# Design review: a minibinder against an Aspergillus serine aminopeptidase S33 domain-containing protein

The starting design is a minibinder of 64 residues: MTKDERLKEIALRLAFAAVRYVENGGDEDKVMDYLERFAKDALAGKYSDDELQEMLDRHREAVK

Its target is a serine aminopeptidase S33 domain-containing protein from Aspergillus: MATSSSSSFNLSNGLEVYSRVWEPTETPKAHIAFMHGFSDRSDHYDPFFTQLATNYPIKVHAWDRRGWGKTIKTKADLGDIGQTPQILREINEALKHIASTIPDIQRTPLFLMGHSMGGQESACYLLSKDSELSGSRPPIAGWILDAPYIGLDPASHPNWLVVKVGKLVANLIPKFKWKQPLNIEFASRDRGVQELYKNDPLCHNTGTLEGLDALLQRESDLTTLSQSDKPAPEHLATRLPCPVLWAHGSKDMITSYTISKQLYDRLEPYNESDADAKTWKSFEGGYHQIHGEPDGMKEEYLRDIGEWVVKMTTKRVDA

Structure prediction before any mutation:
Amino acid sequence: MATSSSSSFNLSNGLEVYSRVWEPTETPKAHIAFMHGFSDRSDHYDPFFTQLATNYPIKVHAWDRRGWGKTIKTKADLGDIGQTPQILREINEALKHIASTIPDIQRTPLFLMGHSMGGQESACYLLSKDSELSGSRPPIAGWILDAPYIGLDPASHPNWLVVKVGKLVANLIPKFKWKQPLNIEFASRDRGVQELYKNDPLCHNTGTLEGLDALLQRESDLTTLSQSDKPAPEHLATRLPCPVLWAHGSKDMITSYTISKQLYDRLEPYNESDADAKTWKSFEGGYHQIHGEPDGMKEEYLRDIGEWVVKMTTKRVDA
Amino acid sequence: MTKDERLKEIALRLAFAAVRYVENGGDEDKVMDYLERFAKDALAGKYSDDELQEMLDRHREAVK
Repeated sequence: MATSSSSSFNLSNGLEVYSRVWEPTETPKAHIAFMHGFSDRSDHYDPFFTQLATNYPIKVHAWDRRGWGKTIKTKADLGDIGQTPQILREINEALKHIASTIPDIQRTPLFLMGHSMGGQESACYLLSKDSELSGSRPPIAGWILDAPYIGLDPASHPNWLVVKVGKLVANLIPKFKWKQPLNIEFASRDRGVQELYKNDPLCHNTGTLEGLDALLQRESDLTTLSQSDKPAPEHLATRLPCPVLWAHGSKDMITSYTISKQLYDRLEPYNESDADAKTWKSFEGGYHQIHGEPDGMKEEYLRDIGEWVVKMTTKRVDA
Repeated sequence: MTKDERLKEIALRLAFAAVRYVENGGDEDKVMDYLERFAKDALAGKYSDDELQEMLDRHREAVK
């Protein structure tokens, strides 16, 4: 039976970050660094990552990012989610911290995994042309995307008038906190999953205006990138830096399955001769949180991740 | 109440009023132009404490 533990680590800017680790029953052969989504946190993945680390020699590392989960220490911290340059630097520091705990990262490689907004942020991070980020990034052997927030499903579009007004005043009241509720029934078909989020005060659906504006700008950048008939944003690459496993529920009413697939299709493989450079996995009938979906779906997803990570590790180490 | 605190409260009230105005059939372009000019002037420091207090008082009256 895999075990989990929690701790904290400090970023160079003084932020104390809550972290959670799932230790496999065997000596780890690979590592996953996991990034949660909007109004989400690392502890909610305990059943799923406990099972993953029990069934596969994979150690999972997660942390609660600024403004979320147990990284919140004060009322002022809640929903103070940061702007993109800070977010990307903090992701880089967290990944460097995780990498520093891996004795031989070339033989037991690190994979980056992001769900929803965590997927959006991981894309902005891994595809960034900023040489300070790419030059200091630890080796990432593969990338796992789980219902990434590239664009929103029409059922989850915000009131665009409110968005327009919010963008205009964001510079005047940047720290004003706005609660953007998500329809909890869209999270999963499983009612237990719905109740878990409904009853968690640390899943607060809140962001500062400057943070939400930054989130929308990242959506705009990635949606533009997904459009193959338009030039990519200057700061984003069109070539993957590593293999990708890209998963999305076909009935996701929060993040758009269609736009997600468009970005997947647009991105060039890291290696044109590698048949495994890009892997798309559609979960037919699945909602947003594939890891919580009933009817064998979460079990299938767990096997897909475990088998893919082991396969990509074996290829890399044997090469 | 500091000048900055008044400014932020006015900005918030104008934001909600702008949304309400358009939702009630008001001219979106007109109110967005007004809000944009307000934000620009506020960031440039063009309002006095007295002007901000007057604006705040006016907005409280209008919401009734």

All structures here are computed models, so every effect on binding is a prediction and not a measurement.

The binder lays two helices against a mostly hydrophobic target helix that includes L161 through L172. On binder helix 1, K8 meets target I173, A11 meets L172, L12 meets I173 and F176, and A15 meets V169. Binder F16 rests against W178 on a target strand. Further along, binder V19 sits among target L161, V162 and V165, binder V22 touches L161, and binder E23 forms a hydrogen bond to N159 in a target loop.

On binder helix 2, E28 touches target L161 and forms a salt bridge with K164. Binder M32, L35 and E36 gather around target L168, while binder F38, A39, A42 and L43 surround target L172.

Each variant is made from the template, meaning the best design so far, and is compared with it. The starting design is the first template.

1. The binder with L35F is predicted to underperform the template by a wide margin. L35, on binder helix 2, lies against target V165 and L168, and with phenylalanine there the binder cannot be placed reliably. The mutation keeps the position hydrophobic, so the likely trouble is shape: a broad, rigid ring may not fit where leucine nestles between neighboring turns of the target helix. L35 stays.

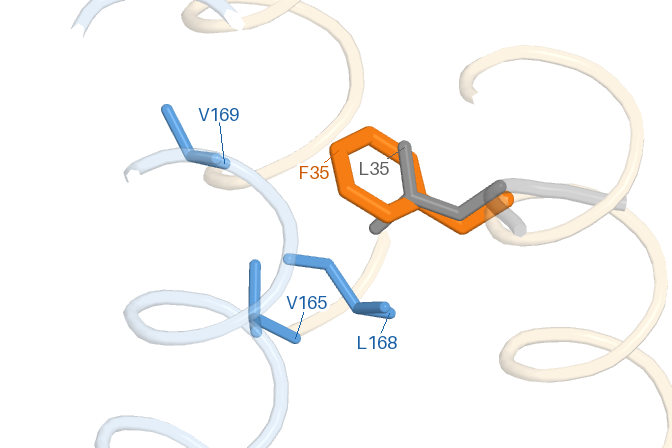
Binder mutation L35F, with the old side chain in gray, the new one in orange and target V165, L168 and V169 in blue. The close-ups each come from a single predicted structure, whose polar contacts are dashed; the text follows the consensus of the predictions, so the two can differ.

2. My prediction is that V19E greatly weakens binding. V19, on binder helix 1, fits into the cluster formed by target L161, V162 and V165, whereas the variant has no dependable bound arrangement. Those aliphatic side chains offer a carboxylate neither a countercharge nor a hydrogen bond. Glutamate would probably have to shed water and receive nothing in return, and the template keeps its valine.

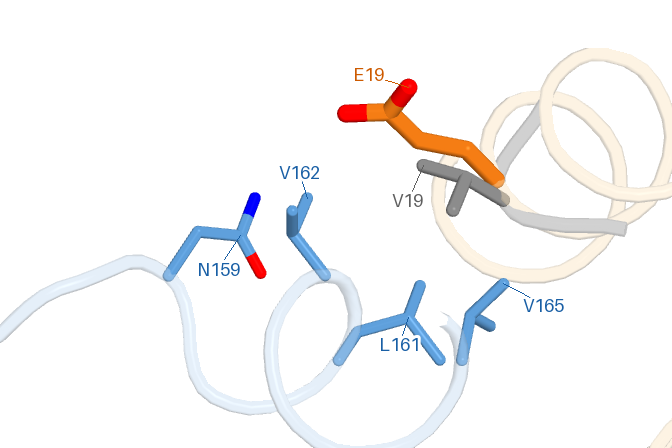
V19E, with the variant laid onto the earlier design's pose, beside target N159, L161, V162 and V165.

3. With E23L, predicted binding deteriorates sharply relative to the template. E23, on binder helix 1, hydrogen bonds to target N159, which a leucine side chain cannot do, and the variant's position on the target is uncertain. The missing bond may contribute, as may the loss of charge at the edge of the interface. The contacts alone do not establish why the effect is so large. E23 is retained.

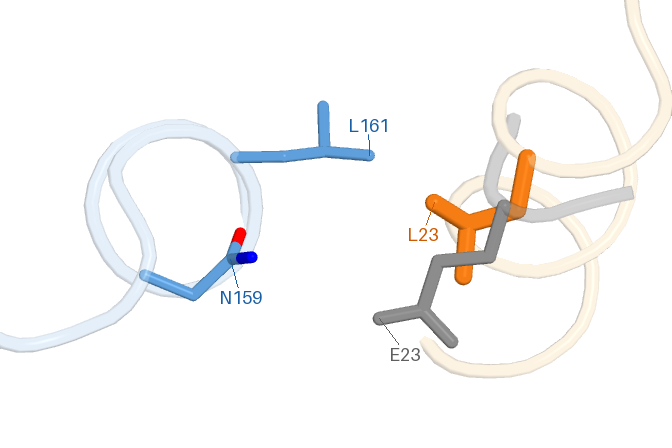
E23L on the binder, shown with target N159 and L161.

4. For the binder carrying F38W, the modeled association with the target is strongly disfavored relative to the template. F38 belongs to the helix 2 group around target L172, and no trustworthy complex emerges with tryptophan in its place. Both residues are aromatic, but the larger indole may crowd L172 or disturb the fit between the binder's own helices. The template is unchanged.

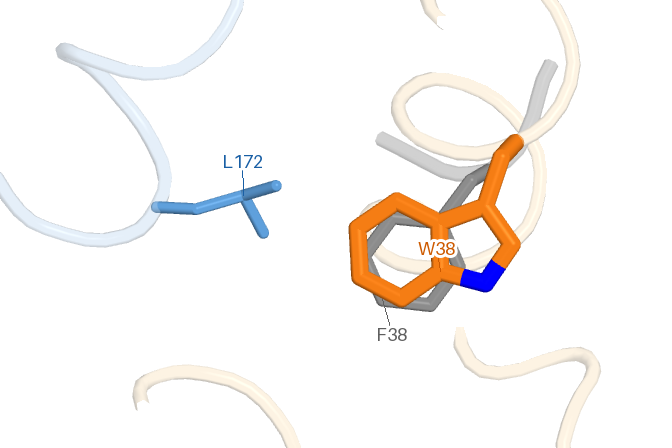
F38W on the binder, next to target L172.

5. The L35D variant is predicted to bind the target far worse. Binder L35 covers target V165 and L168, while the aspartate variant finds no convincing placement. A short, charged side chain would probably leave this nonpolar surface poorly covered and be costly to bury. Taken with L35F, this suggests that the position needs both hydrophobicity and something close to the shape of leucine, which remains in place.

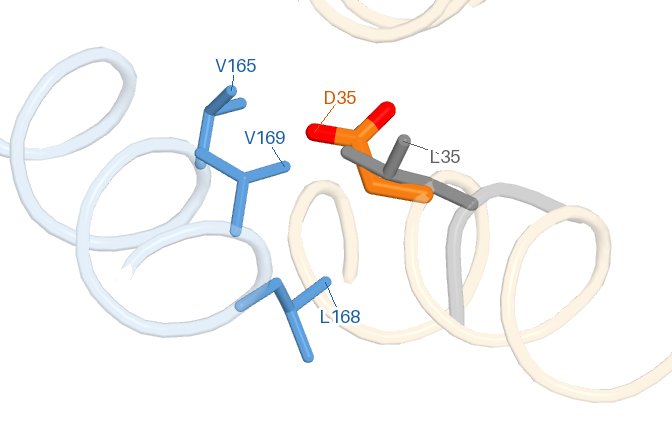
L35D, with the variant superimposed on the earlier design's pose, alongside target V165, L168 and V169.

6. M32R is expected to weaken binding severely. M32, on binder helix 2, stretches across target K164, V165 and L168; with arginine, the way the binder sits is unresolved. Arginine is also long and flexible, but it would bring a positive charge close to target K164 and a very polar tip to a greasy surface. Either could account for the loss, and the mutation is dropped.

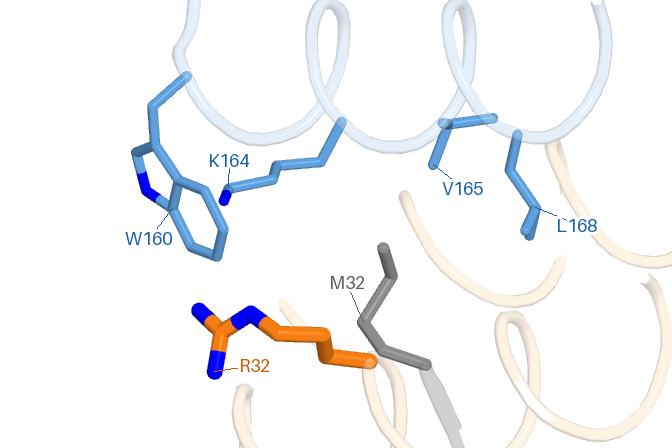
M32R on the binder, with target W160, K164, V165 and L168.

7. The binder with L43E falls far short of the template in predicted binding. L43, on binder helix 2, touches target N171 and L172 at one end of the site, and the variant yields no reliable set of contacts. Although target N171 is polar, the more useful job of leucine may be to shield L172, which a charged glutamate would do poorly. L43 is kept.

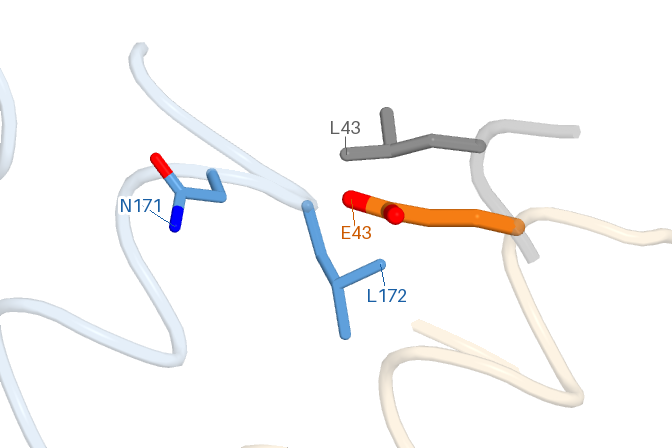
L43E on the binder, beside target N171 and L172.

8. My prediction is that M32L strengthens binding. Binder L32 keeps the contacts that methionine makes with target K164 and L168 but no longer reaches V165. The hydrogen bond from binder E23 to target N159 also disappears, so the contacts do not explain the gain. One possibility is that leucine, being nonpolar and less flexible than methionine, gives up less freedom on binding. The hydrogen bond looks dispensable here, which cautions against blaming the E23L result on that bond alone. M32L is carried forward as the new template.

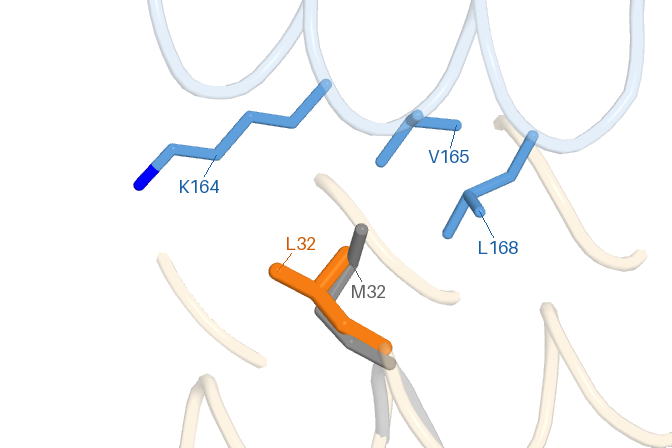
M32L on the binder, shown with target K164, V165 and L168.

9. With E36D, predicted binding persists essentially unchanged relative to the template. Glutamate and aspartate at this helix 2 position both touch target L168. The mutation shortens the side chain by a methylene group while preserving the charge and the contact, which suggests that exact reach matters little here. With no clear advantage to the change, the template keeps E36.

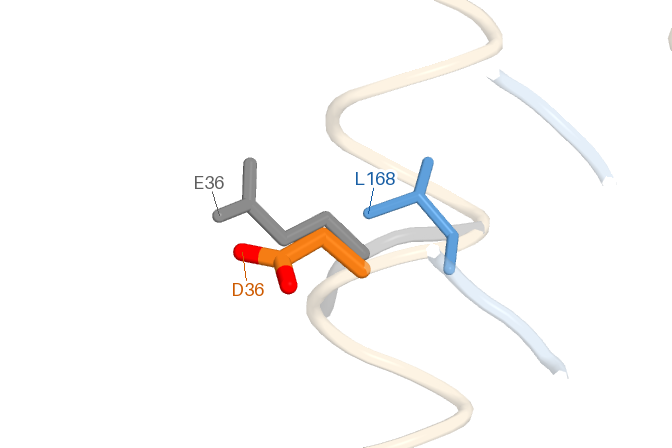
E36D on the binder, next to target L168.

10. For the binder carrying A15E, the computed association is heavily disfavored relative to the template. A15, on binder helix 1, presents its methyl group to target V169, and the glutamate variant has no well-defined position on the target. Alanine probably allows the helices to approach closely. Glutamate adds both bulk and charge in this nonpolar setting, and the variant does not separate the two effects. A15 stays.

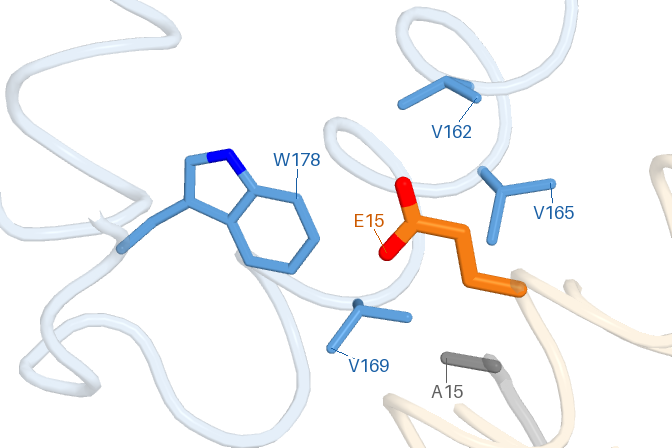
A15E on the binder, with target V162, V165, V169 and W178.

11. The K8T variant is modeled as binding the target much worse. Threonine still touches I173 in the target loop, as lysine does, but contacts change elsewhere. Binder A11 moves from target L172 to I173, binder A15 loses V169, and binder E28 trades target L161 for W160. Changes this widely spread suggest that the binder shifts on the site. The long aliphatic stem of lysine may set the spacing at I173, or the beta-branched threonine may suit helix 1 less well. K8 is retained.

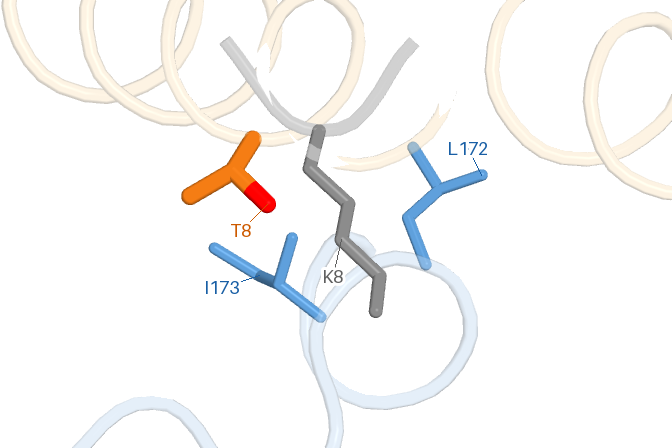
K8T on the binder, beside target L172 and I173.

12. A39V is expected to improve binding. A39, on binder helix 2, touches only target L172, whereas valine keeps that contact and also reaches V169. Its extra methyl groups plausibly fill spare room between these hydrophobic side chains. Elsewhere, binder L7 loses a contact with target L172 and binder L43 loses its contact with N171, costs that the closer fit appears to outweigh. A39V joins M32L in the template.

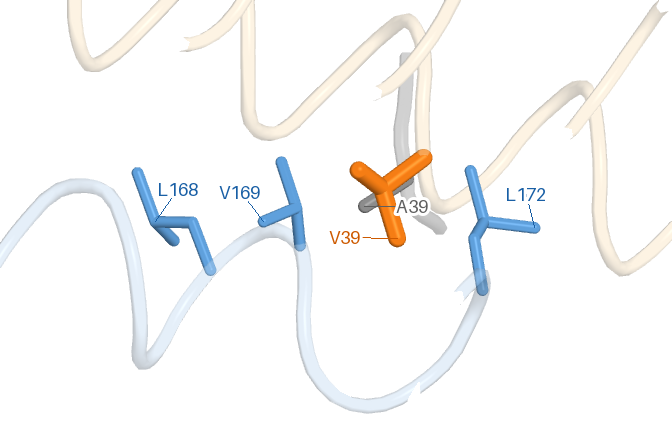
A39V on the binder, shown with target L168, V169 and L172.

13. The binder with L32W is predicted to underperform the template substantially. Binder L32 lies against target K164 and L168, and tryptophan leaves the binder without a credible placement. Methionine is accommodated at this position and leucine is preferred, while arginine and tryptophan both fare badly. The simplest reading is that the space suits a medium-sized nonpolar side chain and that an indole overfills it. L32 stays.

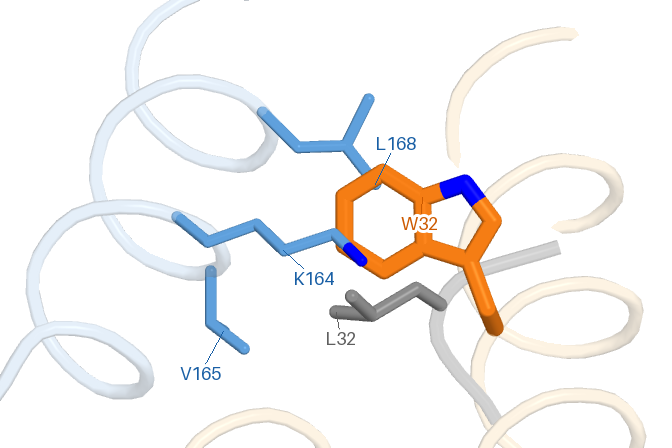
L32W on the binder, alongside target K164, V165 and L168.

14. My prediction is that A11W drastically weakens binding. A11, on binder helix 1, meets target L172, and the tryptophan variant does not settle into a reliable complex. Binder F38, V39, A42 and L43 already border that same leucine, so there is probably little room for a large ring system without prying the partners apart. The template keeps A11.

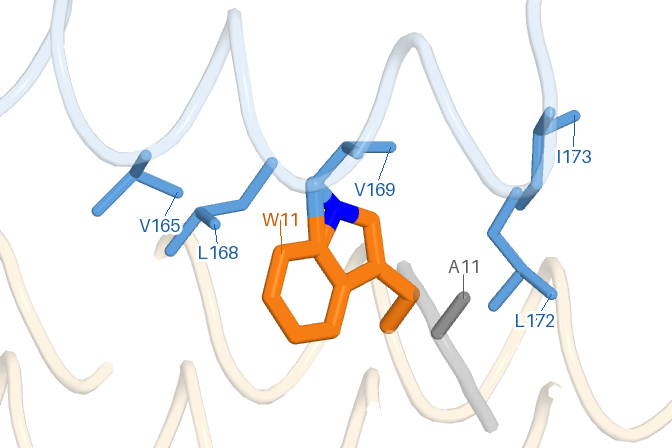
A11W on the binder, with target V165, L168, V169, L172 and I173.

The best design overall is M32L/A39V. Its predicted binding is far better than that of the starting design, and its interface is modeled with confidence.

Final sequence: MTKDERLKEIALRLAFAAVRYVENGGDEDKVLDYLERFVKDALAGKYSDDELQEMLDRHREAVK

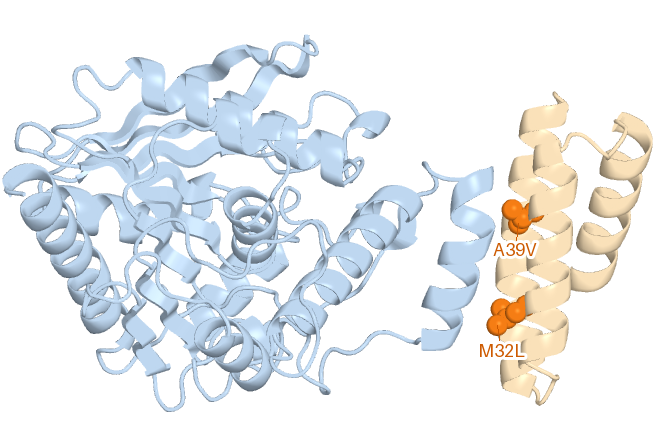
The whole final complex, with the target in pale blue, the binder in pale orange and the side chains changed by M32L/A39V as orange spheres.

For this target, the predictions favor a closely fitted hydrophobic face that covers L161, V162, V165, L168, V169 and L172 and extends to I173, F176 and W178. On binder helix 1, that means small side chains at A11 and A15, a nonpolar one at V19, lysine over threonine at position 8 and glutamate over leucine at position 23. On helix 2, they favor leucine at 32, 35 and 43, phenylalanine over tryptophan at 38 and valine over alanine at 39, while either acidic residue serves at 36. Binder L12, F16, V22 and A42 also line the modeled interface, as does E28 with its salt bridge to target K164, but no variant tests them.

The predictions argue against putting charge at binder positions 15, 19, 32, 35 and 43, and against introducing or enlarging aromatic rings at 11, 32, 35 and 38. The predicted gains come from modest aliphatic changes on helix 2, so this surface appears to reward a good fit more than sheer hydrophobic bulk.